Engineer: A tyrosine on a target loop lies against the first helix of our 72-residue minibinder. The target is a 2'-5' RNA ligase family protein from Bdelloidea.

Target sequence: MSNSITHKTALCLIPPENVWEQIQSIRSKYDKAYPRWMPHINLIYPFVPDSEFANIKIQLDSILNQRKQFEIEFNKTSFEYFKQKGNECTFHIRPKINKDVVELQQIIENFLPNYLKSTRPFEAHLTLGQTTTSRISDMLIEMKAKWKPIKFIIDRVCMISRENNPDDLFTIKNQVLLVGSEENNNNNEQLVSIEKPSLIEIRPTLTAKNYLCVIPPNEFSSRLLFLFEDTSFRPLKPFQIILAEYDGIPNESDLRLKIGSIPKFTIDFGARSICFNYSISRLFLKPTDIEPIKRLNLNNNDNLDGTLTLGELDKKDLTEVGNRFTQSWTFATNEFEVDRVYLIDSNGRFQYNFPLKSQCFS

Starting binder: SGVILSKRYYKIAKSVKRRFRKYIKRLEESGVTVSFSDLQQHIENIKNALKSLLSEEELDYLAKELYQIASE

Predicted structure:
Amino acid sequence: MSNSITHKTALCLIPPENVWEQIQSIRSKYDKAYPRWMPHINLIYPFVPDSEFANIKIQLDSILNQRKQFEIEFNKTSFEYFKQKGNECTFHIRPKINKDVVELQQIIENFLPNYLKSTRPFEAHLTLGQTTTSRISDMLIEMKAKWKPIKFIIDRVCMISRENNPDDLFTIKNQVLLVGSEENNNNNEQLVSIEKPSLIEIRPTLTAKNYLCVIPPNEFSSRLLFLFEDTSFRPLKPFQIILAEYDGIPNESDLRLKIGSIPKFTIDFGARSICFNYSISRLFLKPTDIEPIKRLNLNNNDNLDGTLTLGELDKKDLTEVGNRFTQSWTFATNEFEVDRVYLIDSNGRFQYNFPLKSQCFS
Amino acid sequence: SGVILSKRYYKIAKSVKRRFRKYIKRLEESGVTVSFSDLQQHIENIKNALKSLLSEEELDYLAKELYQIASE
Repeated sequence: MSNSITHKTALCLIPPENVWEQIQSIRSKYDKAYPRWMPHINLIYPFVPDSEFANIKIQLDSILNQRKQFEIEFNKTSFEYFKQKGNECTFHIRPKINKDVVELQQIIENFLPNYLKSTRPFEAHLTLGQTTTSRISDMLIEMKAKWKPIKFIIDRVCMISRENNPDDLFTIKNQVLLVGSEENNNNNEQLVSIEKPSLIEIRPTLTAKNYLCVIPPNEFSSRLLFLFEDTSFRPLKPFQIILAEYDGIPNESDLRLKIGSIPKFTIDFGARSICFNYSISRLFLKPTDIEPIKRLNLNNNDNLDGTLTLGELDKKDLTEVGNRFTQSWTFATNEFEVDRVYLIDSNGRFQYNFPLKSQCFS
Repeated sequence: SGVILSKRYYKIAKSVKRRFRKYIKRLEESGVTVSFSDLQQHIENIKNALKSLLSEEELDYLAKELYQIASE
């Protein structure tokens, strides 16, 4: 990952078009951004370069696909404004009840890399326009009097980008669906799949090194991040078990077939799993049993041992980190199911994912 | 309260710490990955080898110093 941010992109919520009329009737008159932005609530802005969107989608899918959809309401009590420099105000509308939006934003921000975290508290809002300090009170009274409440379902998070010119239009390039688990049965999965557009083309580079890897689930990785906080630990993003290295892009169809024939399995790490390499200052976990991971040894690498690379650590912290890990062994298990394999480039950008075989009982 | 360390402790510990620093330096130069449990076992083996020469408190203090060396 490049660790860069840009004002050319955002992660946001976008109201469905059937509620745009009232919003756009105000924005067309008062919002300087009307020509360039659709109606939106920013969750993270500025955001990553749009070349990273496929990577971000894979990560966010893992935590958001199972979350419930929720409703937003805008009513006449939702109008607020910010004073700007000079005589200018920016006015906006906030969700009447914002608990679900705040929870969604916090989950996303906490999951994503630290350079995307804001130093300010999140305040969900949809900008309606600009006016003067002298006019704002009368305008809000008028708008509140005319406002017809709108309600809509948030069913996805959108990644939007514009080209290099600041006047260029933002367009949706990728999105992450909220499917929900509570009412999910076989029919809900089918419905979600029929509206599945991807605006981001994944174009693997033919000359870059790429790595086939296992990536632990967010809960596993987050426990380690918390365990090593306030140390010199610098996490690799993501943590990964390297299975193979390729010069360029391997045959996707061949990998999908081979990996799809391998049953899912669990990989376990014990209190004795934590390892360090002094020469490169790297921290690792070795699995308690390497036999399950050998099923993924597609390139016959005799050195494949299932080592999970965590990141860098200054050796001055080795004893403390080692003790923290060893002592935490008595908590919940340090294992996870391997249900898919990822292809990533040398910058950690996701190219493909390959599901392992689902187990069915006859 | 602090640990009371004998004159015998200081003589033995000086030699043990020097050899342990060489061990850590060899790990660094060789580029091998070492498990923290192997480091712990190595220190425990050193303690066991000195069990007849040093008190339990002295052995625990020596182990503490060896862990500090592993993190220097």

Analyst: Nothing here has been made or assayed, so structures and outcomes alike are predictions. Binder I24, L27 and E28 rest on that tyrosine, Y278. Binder V34 and F36 pair backbones with a target strand at F276 and I274, and the third helix meets the target helix around T319.

Engineer: How is predicted binding affected by the binder substitution S71F?

Analyst: Very negatively. S71, ending the third helix, hydrogen-bonds to target K315, K316 and T319. With phenylalanine, the candidate has no reliable placement, probably because a bulky ring cannot fill a small hydroxyl's role. The starting design remains the template, our best so far.

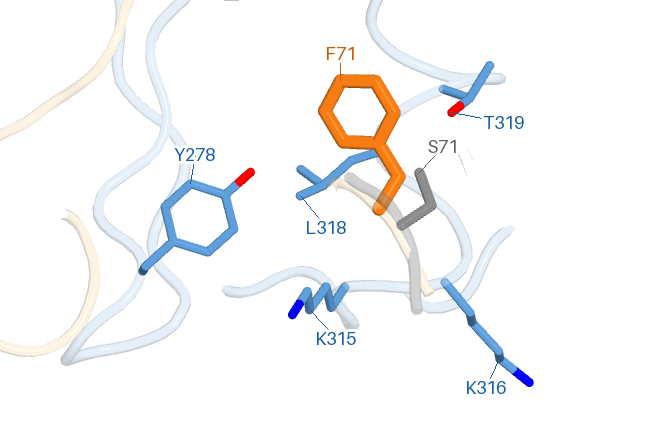
S71F, with the old side chain gray, the new one orange, and target residues including K315, K316 and T319 blue. Throughout, dashed lines are the polar contacts of just the one model drawn; some don't hold up in repeat predictions, and the text doesn't count them.

Engineer: Imagine the template with only Y10L. How would its affinity compare?

Analyst: Comparable, by prediction. Neither residue at this first-helix position keeps contact with the target. Y10 stays.

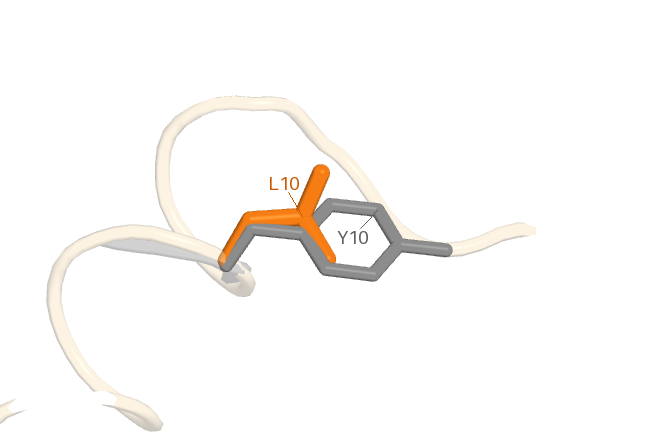
Y10L, with the old binder laid onto the new pose and no target residue near enough to draw.

Engineer: Is F36M beneficial, detrimental or neutral?

Analyst: Strongly detrimental, as modelled. F36, in the second helix, lies against target T319, G322 and N323, whereas the methionine candidate finds no dependable pose. A flexible chain apparently cannot replace the flat ring, so F36 stays.

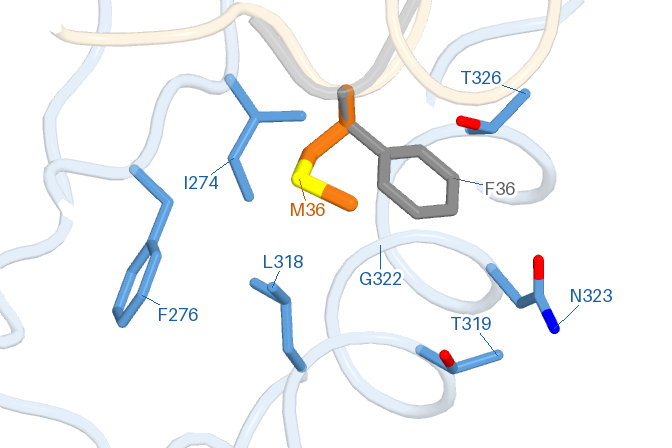
F36M among target I274, T319, G322 and N323.

Engineer: Describe the change in predicted affinity from S35Q.

Analyst: It rises. In the binder's loop, serine only grazes target R272, I274 and C275. Glutamine hydrogen-bonds to the R272 backbone and rests on C275, suggesting that extra reach helps. This becomes the template.

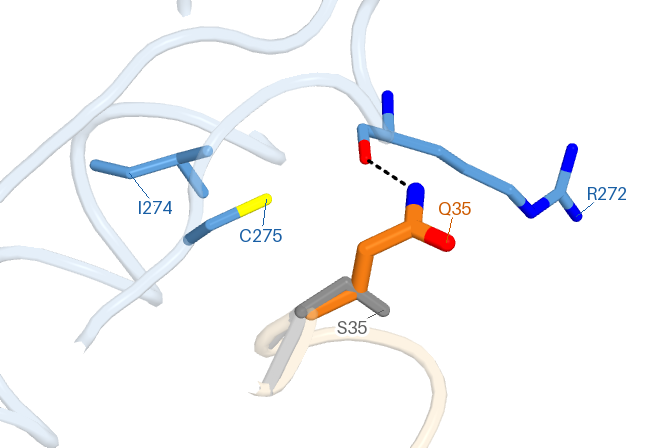
S35Q beside target R272, I274 and C275.

Engineer: How does T33E affect modelled binding?

Analyst: Very negatively. Loop residue T33 touches target C275 and F284 and hydrogen-bonds to N277. Glutamate trades these for a salt bridge to target K286, near the like-charged D305. Binder S37 and D38 gain bonds to target R272, but F36 leaves target L318. The new bonds seem poor compensation, and T33 stays.

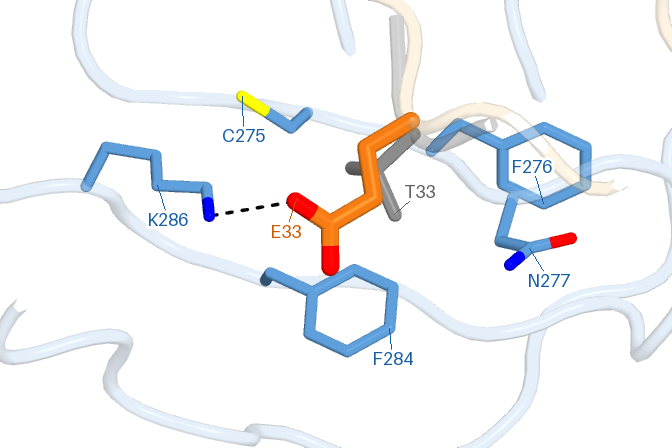
T33E with target C275, N277, F284 and K286.

Engineer: Suppose a candidate adds L27I, Q35R and E44S. How would it compare?

Analyst: Its predicted affinity is higher. I27 keeps the first helix against target Y278. R35 retains the bond to target R272's backbone and the C275 contact, and also leans on K286. Position 44, in the second helix, has no lasting contact either way. The pose shifts, and no substitution can be credited alone. All enter the template.

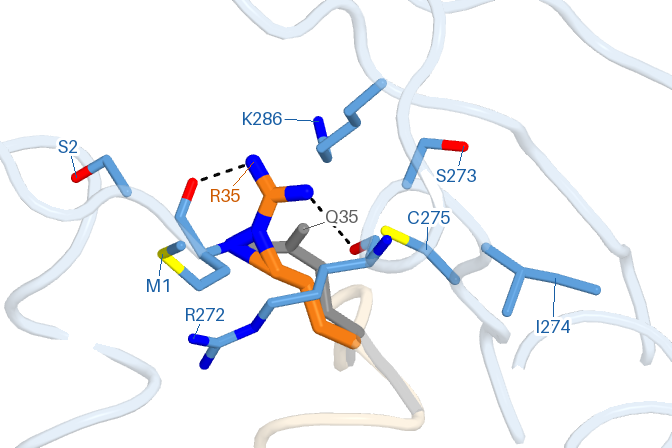
Q35R near target R272, C275 and K286, with the old binder laid onto the new pose.

Engineer: Which label fits S15A?

Analyst: Neutral, in the prediction. Neither serine nor alanine engages the target from this first-helix position, so S15 stays.

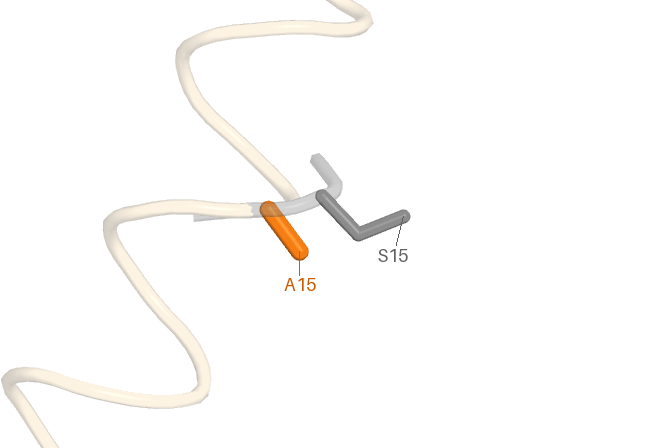
S15A, with no target residue close enough to show.

Engineer: What happens to predicted affinity with Y23M, V32L and Y67R?

Analyst: It falls. First-helix Y23 lies against target I58, Q59 and S62, contacts that methionine gives up. Loop position 32 still only brushes the target, and third-helix R67 keeps tyrosine's contacts with target T319. Losing Y23 is a plausible cause, but it isn't isolated. The template stands.

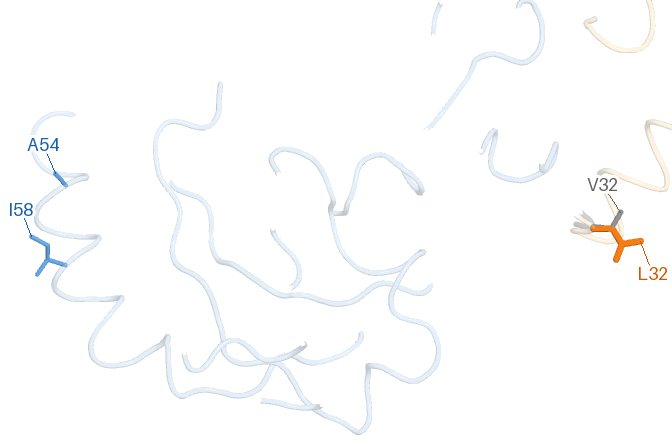
V32L near target A54 and I58.

Engineer: How is computed binding affected by R26V, Q41E and S71T?

Analyst: Negatively. First-helix R26 loses its salt bridge to target D61, though also its closeness to the like-charged K57. Second-helix E41 merely grazes target R272. T71 still touches target K316 but lacks serine's hydrogen bonds to T319. The pose shifts, binder V34 leaves target Y278, and Y67 loses its backbone bond to target T319. Any of these losses could matter, and nothing carries forward.

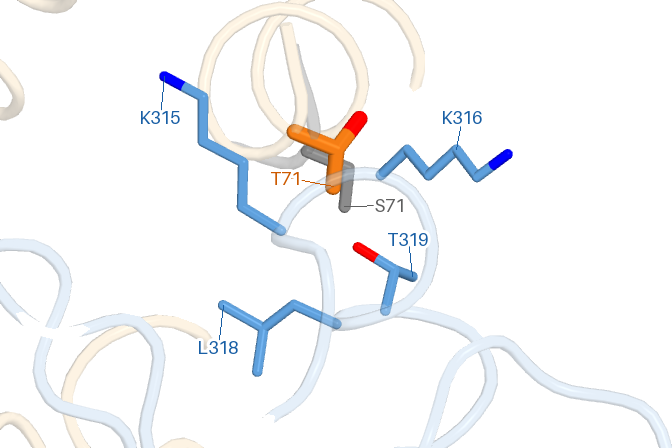
S71T beside target K315, K316, L318 and T319.

Engineer: Picture the template with just D60N. Where would its affinity stand?

Analyst: It is expected to be roughly unchanged. This third-helix position makes no stable target contact, charged or not. D60 stays.

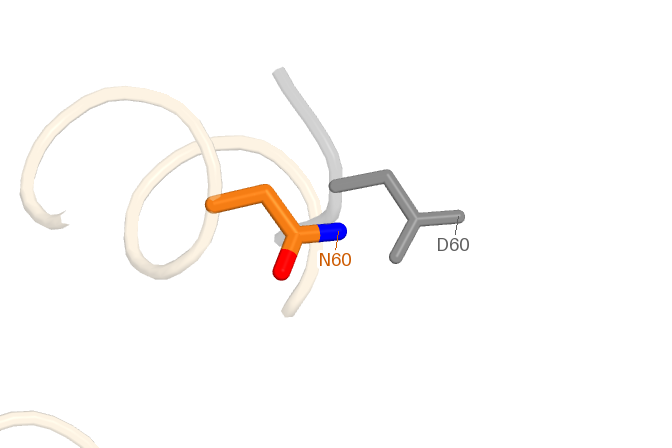
D60N, with no target residue within drawing distance.

Engineer: Choose a label for T33E on the current template.

Analyst: Detrimental, as predicted here. In a shifted pose, glutamate keeps target F284 and pairs with K286, but loses C275 and the N277 hydrogen bond. On both templates, the small threonine seems to suit this strand better than a longer acid, and it stays.

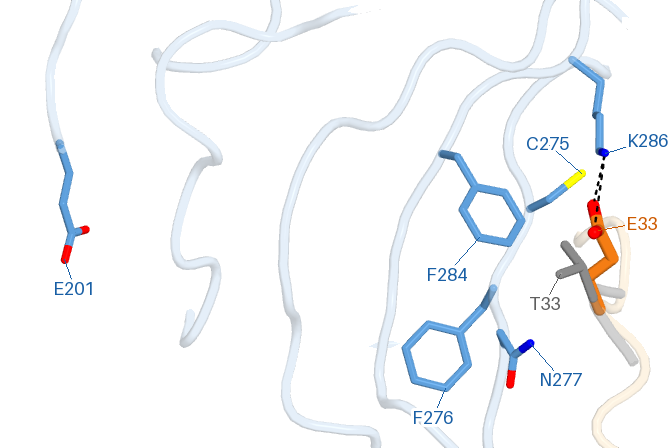
T33E among target E201, C275, N277, F284 and K286.

Engineer: Describe predicted affinity after V32W, F36Q and S37D.

Analyst: It falls sharply, and the candidate cannot be placed with confidence. In the template, V32 skims the target, F36 lies on the target helix, and second-helix S37 hydrogen-bonds to target R272. Losing the ring would fit the F36M result, though the other substitutions may contribute. None is kept.

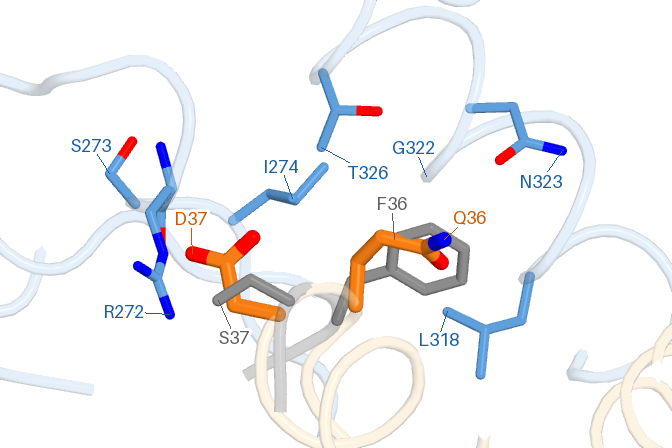
F36Q and S37D near target R272, I274 and N323, with the candidate laid onto the earlier design's pose.

Engineer: How does predicted binding respond to A70I?

Analyst: Positively. This third-helix position keeps its backbone bond to target Y278, and isoleucine now reaches L318, plausibly adding a useful hydrophobic contact. As the pose shifts, binder Q40 gains hydrogen bonds to target N323 and T326, while V34 slips off Y278. This becomes the template.

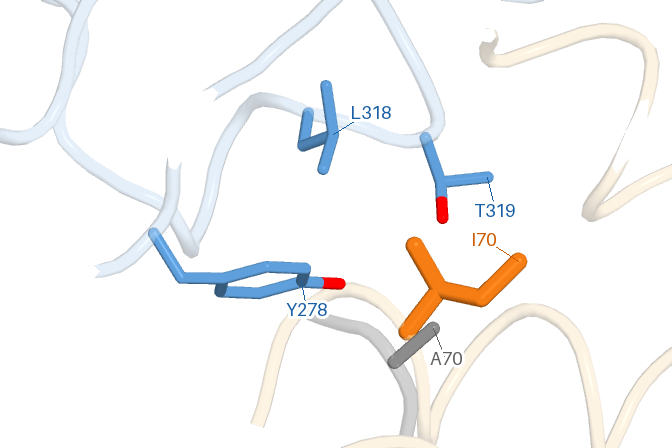
A70I with target Y278, L318 and T319.

Engineer: Imagine adding V34L, F36H and Y67A. How would affinity compare?

Analyst: Much lower, by prediction. L34 keeps the loop's backbone pairing. H36 hydrogen-bonds to target N323 and still touches G322, but no longer nestles against L318, T319 or N323. A67 retains only the backbone bond to target T319, and binder Q40 loses its bonds. Reduced cover of the target helix is a likely cause, though the substitutions aren't separated. The template stands.

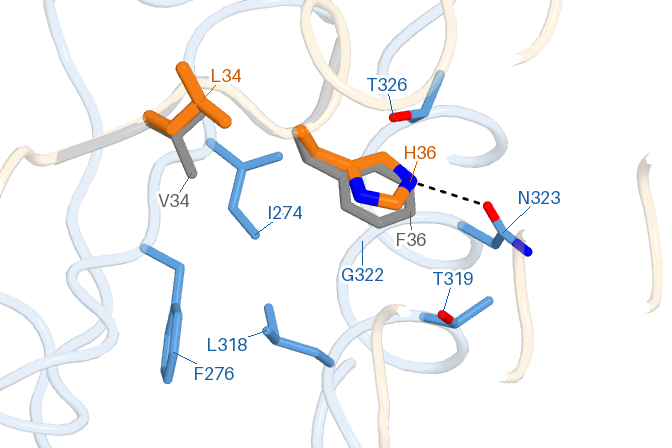
F36H and V34L among target F276, L318, G322 and N323.

Engineer: Would you call V34W beneficial, detrimental or neutral?

Analyst: Detrimental, as computed. Tryptophan keeps valine's backbone pairing with target F276, adds a hydrogen bond there, and presses on F276, Y278 and L318. These added contacts don't explain the decline. V34 stays.

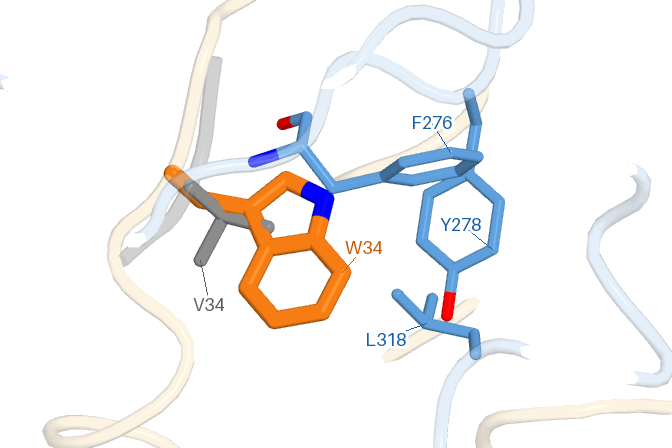
V34W beside target F276, Y278 and L318.

Engineer: What change in predicted affinity follows I70Y?

Analyst: A large fall. Tyrosine keeps the backbone bond to target Y278 but loses isoleucine's contact with L318. The pose shifts, and binder Q40 loses its hydrogen bonds. The ring may be too large here, and I70 stays.

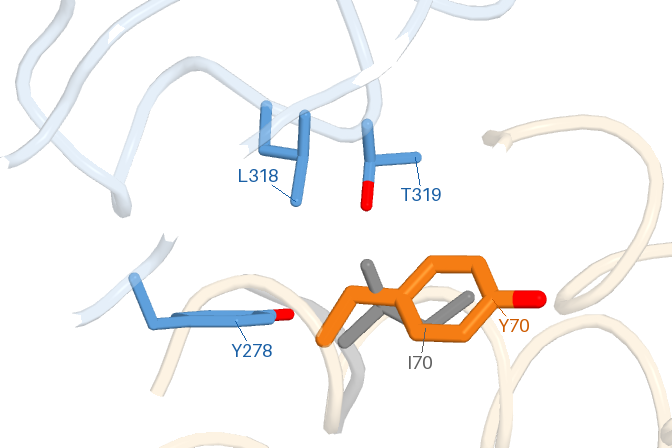
I70Y near target Y278, L318 and T319, with the old binder laid onto the new pose.

Engineer: Which design is best overall?

Analyst: The one carrying L27I, S35R, E44S and A70I. It is predicted to be far better than the start, with a confidently modelled interface.

Final binder: SGVILSKRYYKIAKSVKRRFRKYIKRIEESGVTVRFSDLQQHISNIKNALKSLLSEEELDYLAKELYQIISE

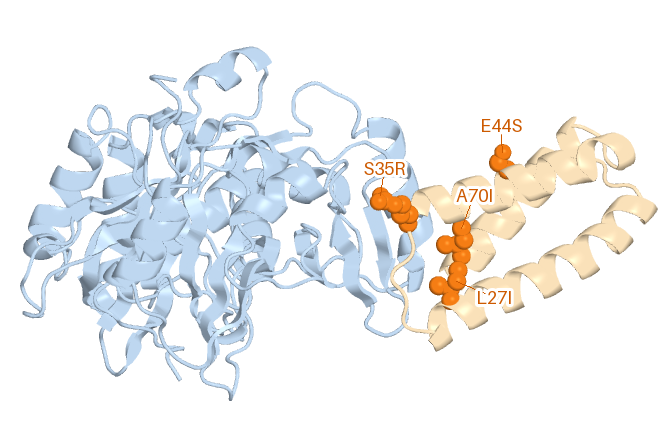
The final complex, with the target pale blue, the binder pale orange and side chains that differ from the start as orange spheres.

Engineer: What does this target want from a binder?

Analyst: The predictions favor backbone pairing with the target strand through binder positions 34 and 36, with I24, I27 and E28 against target Y278. Along the strand, they prefer threonine at 33, compact valine at 34, and a long polar side chain at 35 that reaches target R272's backbone. Against the target helix, they favor phenylalanine at 36, a branched aliphatic residue at 70 and serine's small hydroxyl at 71, supported by Q40's hydrogen bonds. Binder Y23, R26 and Y67 look worth keeping, though that evidence comes from combined substitutions. They disfavor glutamate at 33, replacing F36, and large aromatic rings at 34, 70 or 71.